Scientist: The target is the signal recognition particle 9 kDa protein from Heterotrichida: MVKFRDWDEFSIKGWELATNNPESTRWLLKWNSHRGEFKVKVTSAKQTYTYSLSNFEAEFNKVKQFSLTMTRLLSHSEESKKTKKKQRSRQ

The starting nanobody, numbered sequentially, is: QVQLQESGGGLVQAGGSLRLSCAASGNTSSIALMGWYRQAPGKEREFVAGILNDVSAYADSVKGRFTISRDNAKNTVYLQMNSLKPEDTAVYYCAALDSERGEVYWGQGTQVTVSS

Modelled complex:
Amino acid sequence: MVKFRDWDEFSIKGWELATNNPESTRWLLKWNSHRGEFKVKVTSAKQTYTYSLSNFEAEFNKVKQFSLTMTRLLSHSEESKKTKKKQRSRQ
Amino acid sequence: QVQLQESGGGLVQAGGSLRLSCAASGNTSSIALMGWYRQAPGKEREFVAGILNDVSAYADSVKGRFTISRDNAKNTVYLQMNSLKPEDTAVYYCAALDSERGEVYWGQGTQVTVSS
Repeated sequence: MVKFRDWDEFSIKGWELATNNPESTRWLLKWNSHRGEFKVKVTSAKQTYTYSLSNFEAEFNKVKQFSLTMTRLLSHSEESKKTKKKQRSRQ
Repeated sequence: QVQLQESGGGLVQAGGSLRLSCAASGNTSSIALMGWYRQAPGKEREFVAGILNDVSAYADSVKGRFTISRDNAKNTVYLQMNSLKPEDTAVYYCAALDSERGEVYWGQGTQVTVSS
């Protein structure tokens, strides 16, 4: 598990995982009650990247954008894969 | 709609250097993350380098040899490739992430060939 202190570096590494291994890549936002902080995680079969938010309200917009980007990246891969499978099976 | 145009590929001897360029045009206002991928014959496309704002990240196989940079005024990203090896031979693709639409745009690719 790799912890990032820089959001932009975390974002690039998350993008790397999503594009290289879209079928195994997952992400989540988690509350840690012991530390009183939110964490964003991106994980695949071999790697987990994390970022801890120091101030959720101040960082909300970038987390929202990250969520939308990751959802689209992972959904586009699923749609492309399903479309190719349907075309071949219906021939 | 975003269009990406790569340039700077070619043939070079091992140990040599090349500088790739990728110019973005069209509706680029929501392009935040740009980067490079490569695909060798018979292999899957793999990440090489990415840049977001002033922060860059690299694949392990190119760390210390490749440098990504950006000129925001020209909407252009560069890949300086030093100490090139035959295993760096691939088609290099520029990629841009539209963060508002969640879409990835790809260039047409530029061939890099490193001879021993």

Colleague: Every structure and binding outcome here is a computed prediction, not a measurement.

Scientist: What does Glu100Ser do to the strength of the complex?

Colleague: Nothing notable is predicted. In the binder's CDR3, Glu100 only grazes target Gln65, and serine makes no lasting contact, so there seems little to lose. The starting design remains our template.

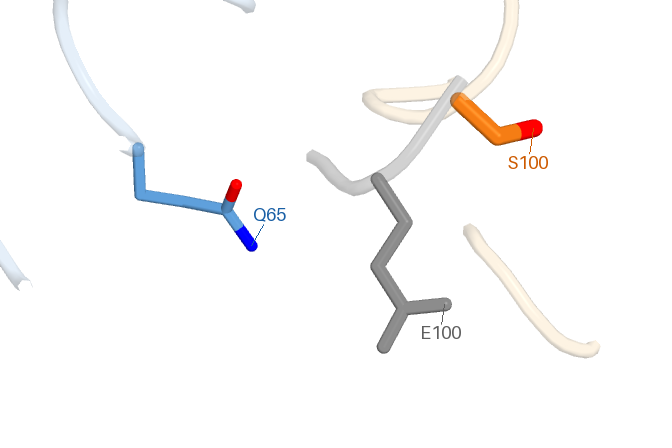
Glu100Ser near target Gln65, with the old side chain gray, the new one orange and target residues blue. The close-ups each come from a single predicted structure, whose polar contacts are dashed; the description keeps to bonds found in a majority of the models.

Scientist: I'm deciding whether to order Val55Ser. Does it bind better or worse than the template?

Colleague: Better, as predicted. Val55 in CDR2 rests against target Asp8 and Glu9. Serine keeps the Asp8 contact and hydrogen-bonds to Asp6; a hydroxyl probably suits this acidic patch better than a hydrocarbon. Elsewhere, binder Trp106 gains contact with target Thr19, while binder Tyr37 loses its hydrogen bond there. This mutant becomes the template.

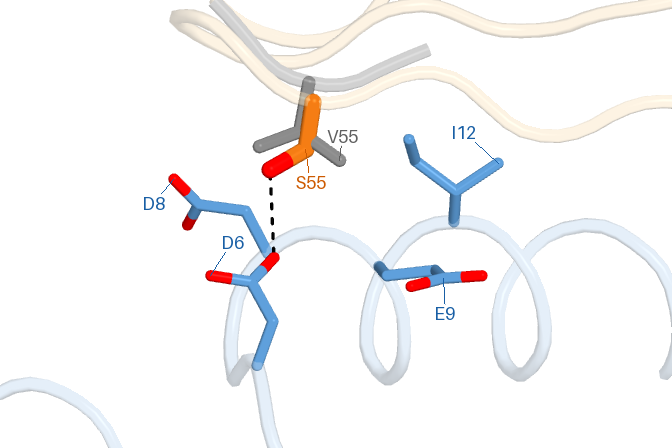
Val55Ser with target Asp6, Asp8, Glu9 and Ile12.

Scientist: Is it true that Gly50Tyr would leave binding unaffected?

Colleague: No, predicted binding drops. Gly50 in CDR2 just brushes target Ile12. Tyrosine reaches Trp15 and Thr69, but the binder docks differently, suggesting the ring doesn't fit the original arrangement.

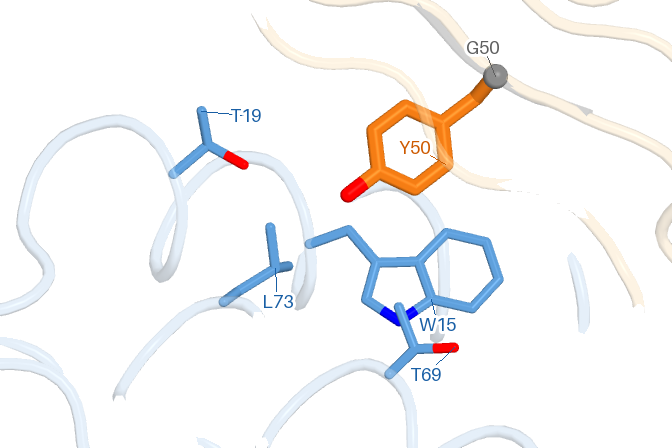
Gly50Tyr near target Trp15 and Thr69, with the old binder overlaid on the new pose.

Scientist: Would Gly50Arg disrupt binding?

Colleague: Yes, severely in the prediction, and no reliable docking emerges. A long, charged side chain may find no room where glycine sat beside target Ile12.

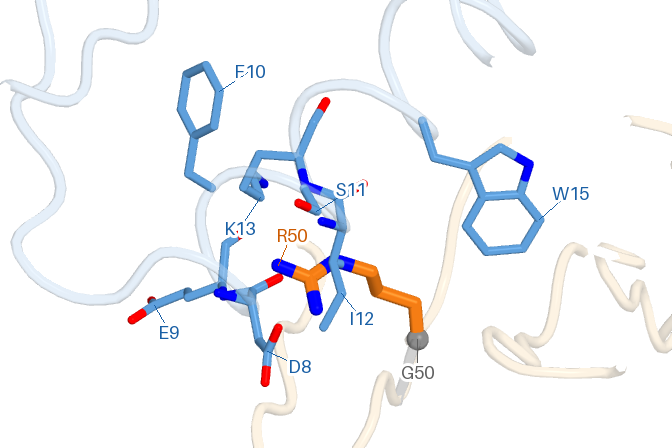
Gly50Arg overlaid on the template's pose, near target Asp8, Ile12 and Trp15.

Scientist: What does Gly50Pro do to the complex?

Colleague: It's predicted to weaken it greatly, again with no trustworthy structure. Proline is compact but restricts the backbone. All three replacements suggest this position needs glycine's small size or flexibility, so Gly50 stays.

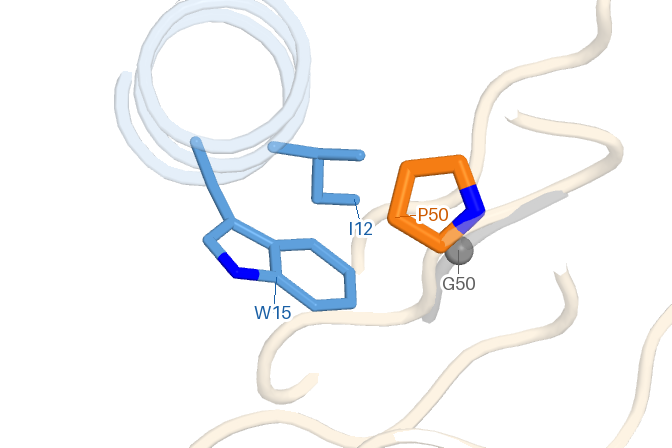
Gly50Pro overlaid on the template's pose, near target Ile12 and Trp15.

Scientist: Should I expect better or worse binding from Glu100Leu?

Colleague: Worse, by prediction. In this template, Glu100's backbone hydrogen-bonds to target Arg72. With leucine that bond disappears, leaving faint contacts with Gln65 and Leu68, and binder Trp106 leaves target Thr19. Since serine was tolerated, a shifted loop seems likelier to be the cause than the lost charge.

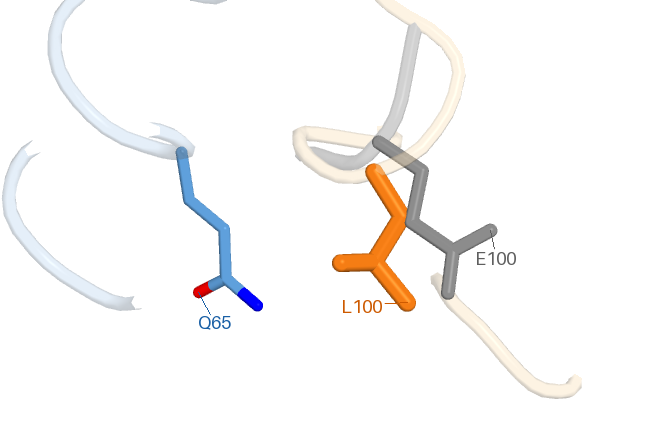
Glu100Leu near target Gln65, with the old binder overlaid on the new pose.

Scientist: Would binding be unchanged by Leu33Ile?

Colleague: No, it's expected to rise. Both side chains, in CDR1, lie against target Ile12 and Trp15. Isoleucine's earlier branch might fit that hydrophobic surface more snugly, but the contacts don't explain the gain. Ile33 joins the template.

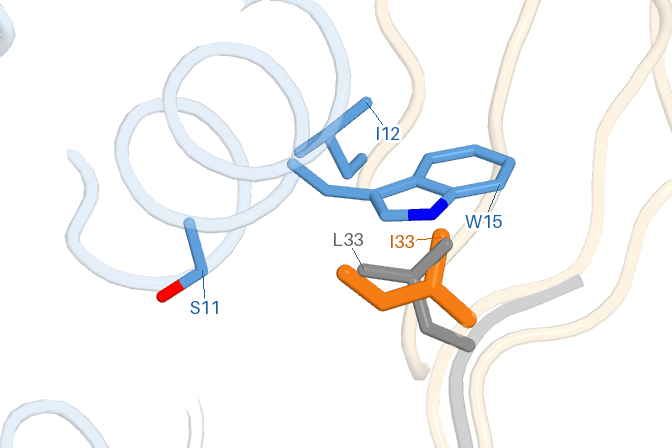
Leu33Ile with target Ser11, Ile12 and Trp15.

Scientist: Would Glu103Ile disrupt binding?

Colleague: No, predicted binding looks undisturbed. Either residue at this CDR3 position leans on target His76, so that contact apparently needs no charge. The template keeps Glu103.

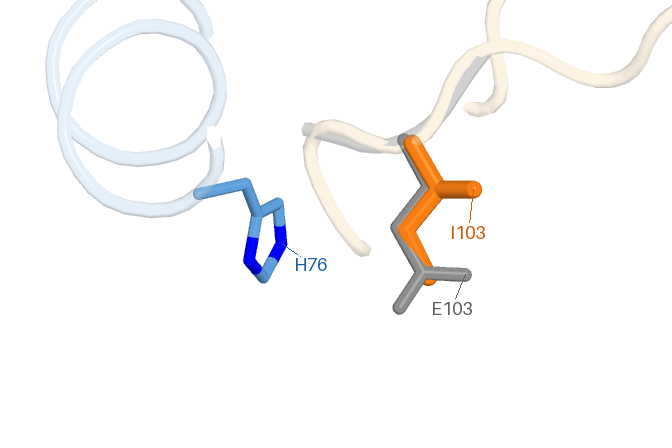
Glu103Ile with target His76.

Scientist: How does Asn53Asp affect the strength of the complex?

Colleague: It weakens it sharply in the model. Asn53 in CDR2 touches target Asp8 and hydrogen-bonds to it. Aspartate is similar in shape, but lacks the amide donor and puts two negative charges close together, which probably repel. Binder Gly102 also loses its backbone hydrogen bond to target His76.

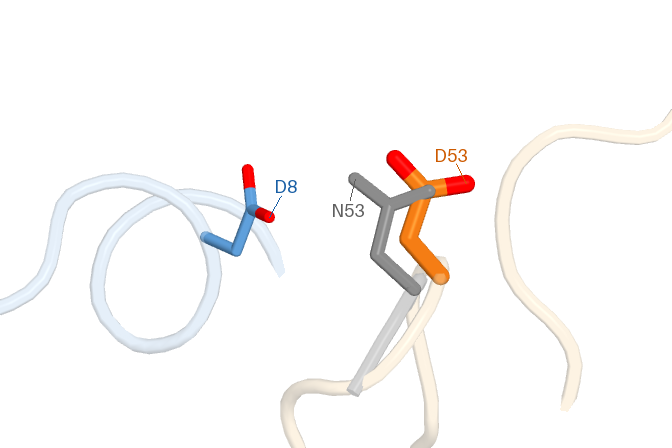
Asn53Asp with target Asp8.

Scientist: If I order Leu97Gln, do I get a better or worse binder?

Colleague: Much worse, the prediction says. Glutamine in CDR3 still meets target Trp15 and Thr69, as leucine does, but a polar amide may sit poorly there. Binder Ser99 and Gly102 lose backbone hydrogen bonds to target Thr69 and His76, and binder Val104 comes off Trp15. Binder Tyr37 regains its bond to target Thr19, apparently too little to compensate.

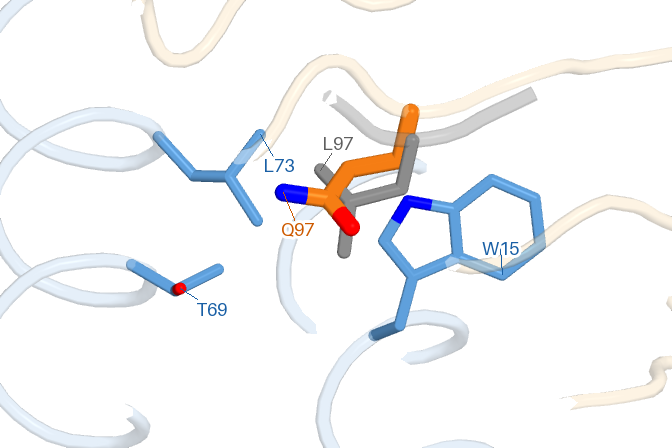
Leu97Gln with target Trp15, Thr69 and Leu73.

Scientist: Is it true that Gly35Phe would make no difference?

Colleague: No, modelled binding falls. Gly35 in CDR1 barely reaches target Trp15. Phenylalanine presses against Trp15 and Glu16, but binder Tyr37, Ala95 and Val104 all lose Trp15, with Val104 now meeting target Thr19. The added ring seems to take up space that let its neighbors surround the tryptophan.

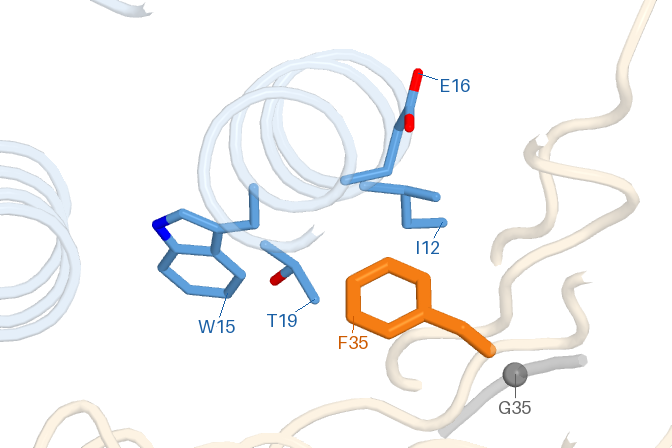
Gly35Phe with target Ile12, Trp15, Glu16 and Thr19.

Scientist: Would Glu100Ile disrupt binding?

Colleague: No, it's predicted to stay about the same, and isn't kept. The backbone hydrogen bond to target Arg72 survives, which suggests the backbone's placement matters more than the side chain's chemistry. Why isoleucine preserves it when leucine doesn't is unclear.

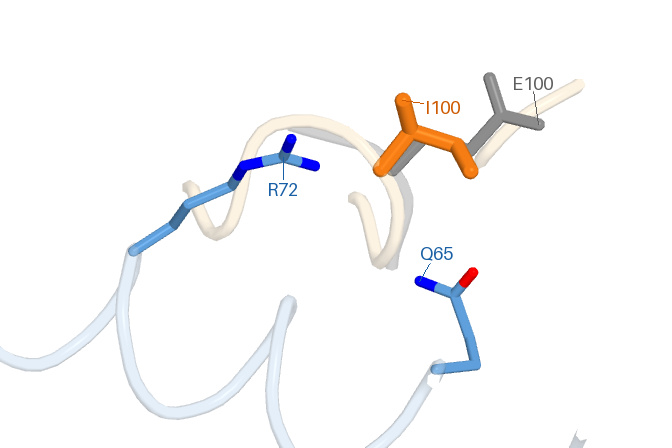
Glu100Ile with target Gln65 and Arg72.

Scientist: What does Leu52Arg do to binding strength?

Colleague: Little, in the prediction. Arginine in CDR2 keeps leucine's contacts with target Asp8 and Ile12, adding a salt bridge to Asp8 and a hydrogen bond to Ser11. However, binder Gly102 and Glu103 both let go of target His76, so gains and losses may cancel. Leu52 stays.

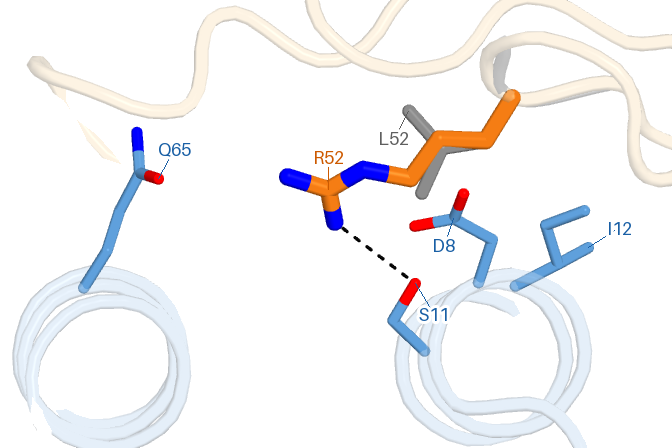
Leu52Arg with target Asp8, Ser11 and Ile12.

Scientist: I'm considering ordering Leu97Ile. Better or worse than the template?

Colleague: Far worse, as computed, with no dependable docking. Isoleucine is just as hydrophobic, but branches closer to the backbone. Taken with the glutamine mutant, this suggests the site against target Trp15 and Thr69 needs leucine's shape as well as its nonpolar character.

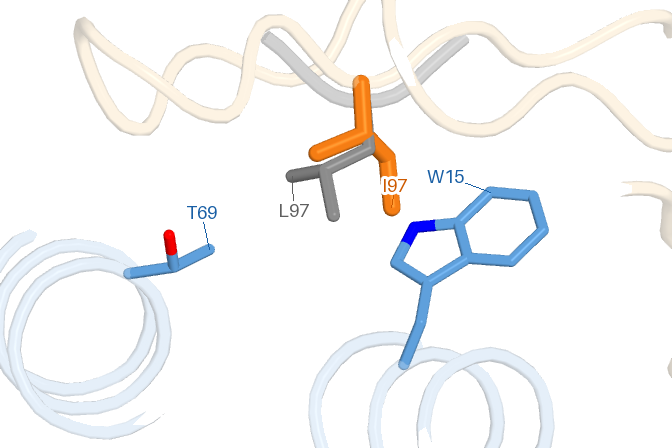
Leu97Ile overlaid on the template's pose, near target Trp15 and Thr69.

Scientist: Would Val104Thr leave binding unaffected?

Colleague: No, predicted binding rises. Val104 in CDR3 sits against target Trp15. Threonine touches both Trp15 and Thr19 and hydrogen-bonds to each, while binder Gly102 gains a backbone-to-backbone bond with target Leu73. Swapping a methyl for a hydroxyl probably helps because it preserves the shape and finds polar partners. This mutant is the new template.

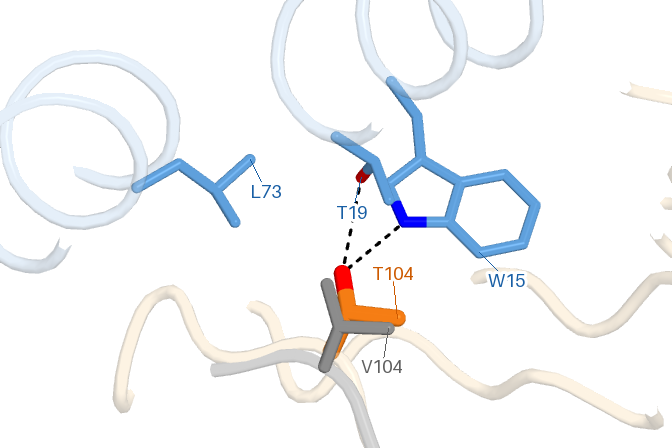
Val104Thr with target Trp15, Thr19 and Leu73.

Scientist: Does Ser99Gly disrupt binding?

Colleague: No, it looks undisturbed in the model. This CDR3 residue hydrogen-bonds to target Gln65 and Thr69 through its backbone, which glycine does equally well, so the hydroxyl seems dispensable. The template is unchanged.

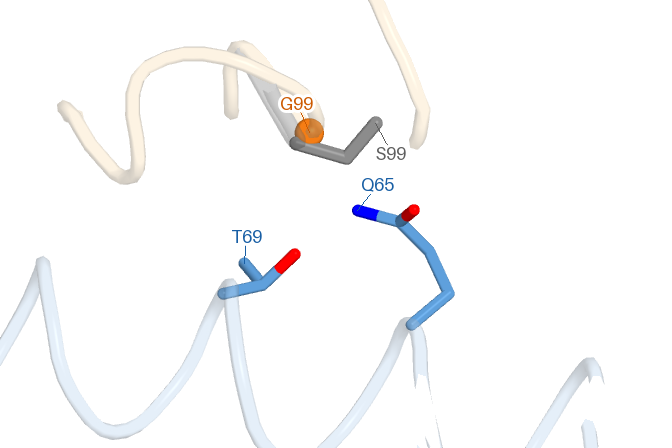
Ser99Gly with target Gln65 and Thr69.

Scientist: What does Glu103Ile do to the complex now that Thr104 is next door?

Colleague: Again, nothing notable is predicted. Isoleucine takes over glutamate's contact with target His76 with no clear benefit, so Glu103 remains.

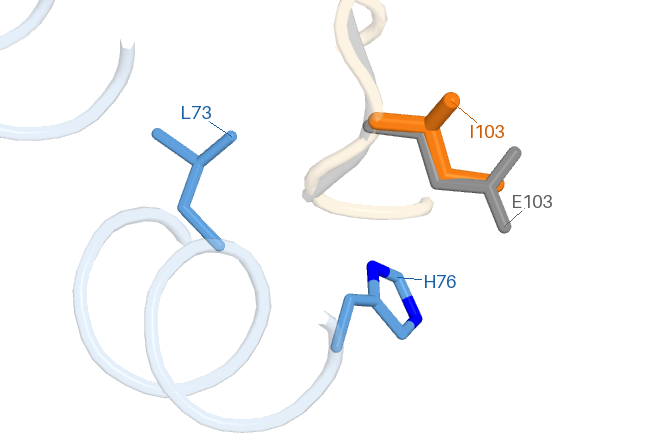
Glu103Ile with target Leu73 and His76.

Scientist: Would Gly35Glu be a better or worse binder to order?

Colleague: It's predicted to be far worse, and yields no credible complex. As with phenylalanine, there is probably too little room beside target Trp15. Burying a negative charge near target Glu16 could add to the cost.

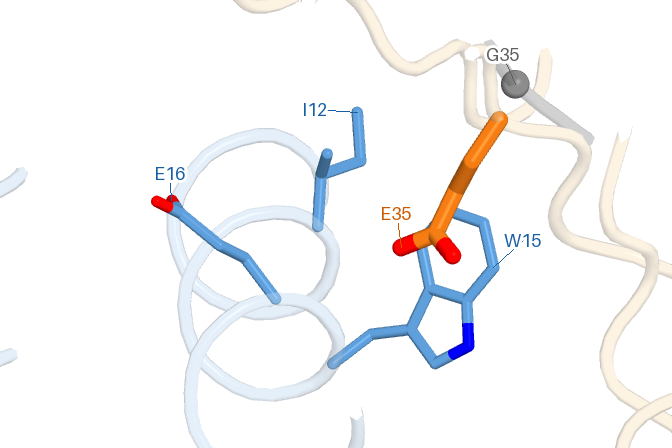
Gly35Glu overlaid on the template's pose, near target Ile12, Trp15 and Glu16.

Scientist: Which design comes out best overall?

Colleague: Leu33Ile/Val55Ser/Val104Thr, which has a confidently modelled interface and is predicted to bind far better than the start: QVQLQESGGGLVQAGGSLRLSCAASGNTSSIAIMGWYRQAPGKEREFVAGILNDSSAYADSVKGRFTISRDNAKNTVYLQMNSLKPEDTAVYYCAALDSERGETYWGQGTQVTVSS

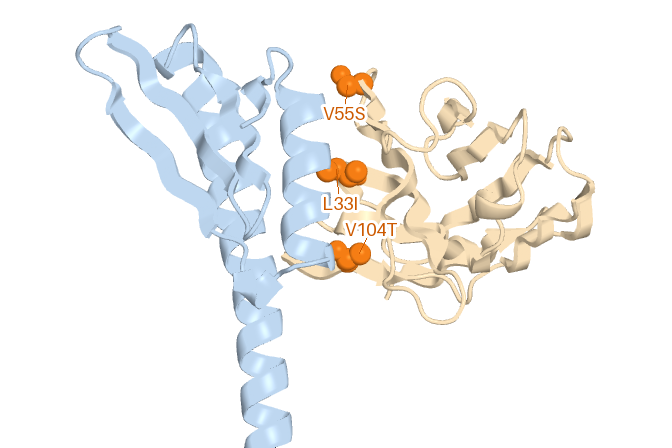
The final complex, with the target pale blue, the binder pale orange and the changed side chains as orange spheres.

Scientist: So what does this target want from a binder?

Colleague: The predictions favor a close fit around the target's helical Ile12 and Trp15, supplied by binder Ile33, Tyr37, Phe47, Leu52, Ala57, Ala95 and Leu97. Branching matters, with isoleucine preferred at binder position 33 and leucine at 97, and glycines at 35 and 50 appear to leave necessary room.

Around that core, they favor small, neutral hydrogen-bonding groups: binder Asn53 for target Asp8, Ser55 for Asp6, and Thr104 for Trp15 and Thr19. Binder Ser99, Glu100 and Gly102 hold the target's helix from Gln65 to His76 through backbone bonds, and side chains at binder positions 99, 100 and 103 offer little to gain.

They disfavor replacing either core glycine, putting negative charge beside target Asp8, making binder position 97 polar, and adding contacts at the expense of CDR3's existing ones.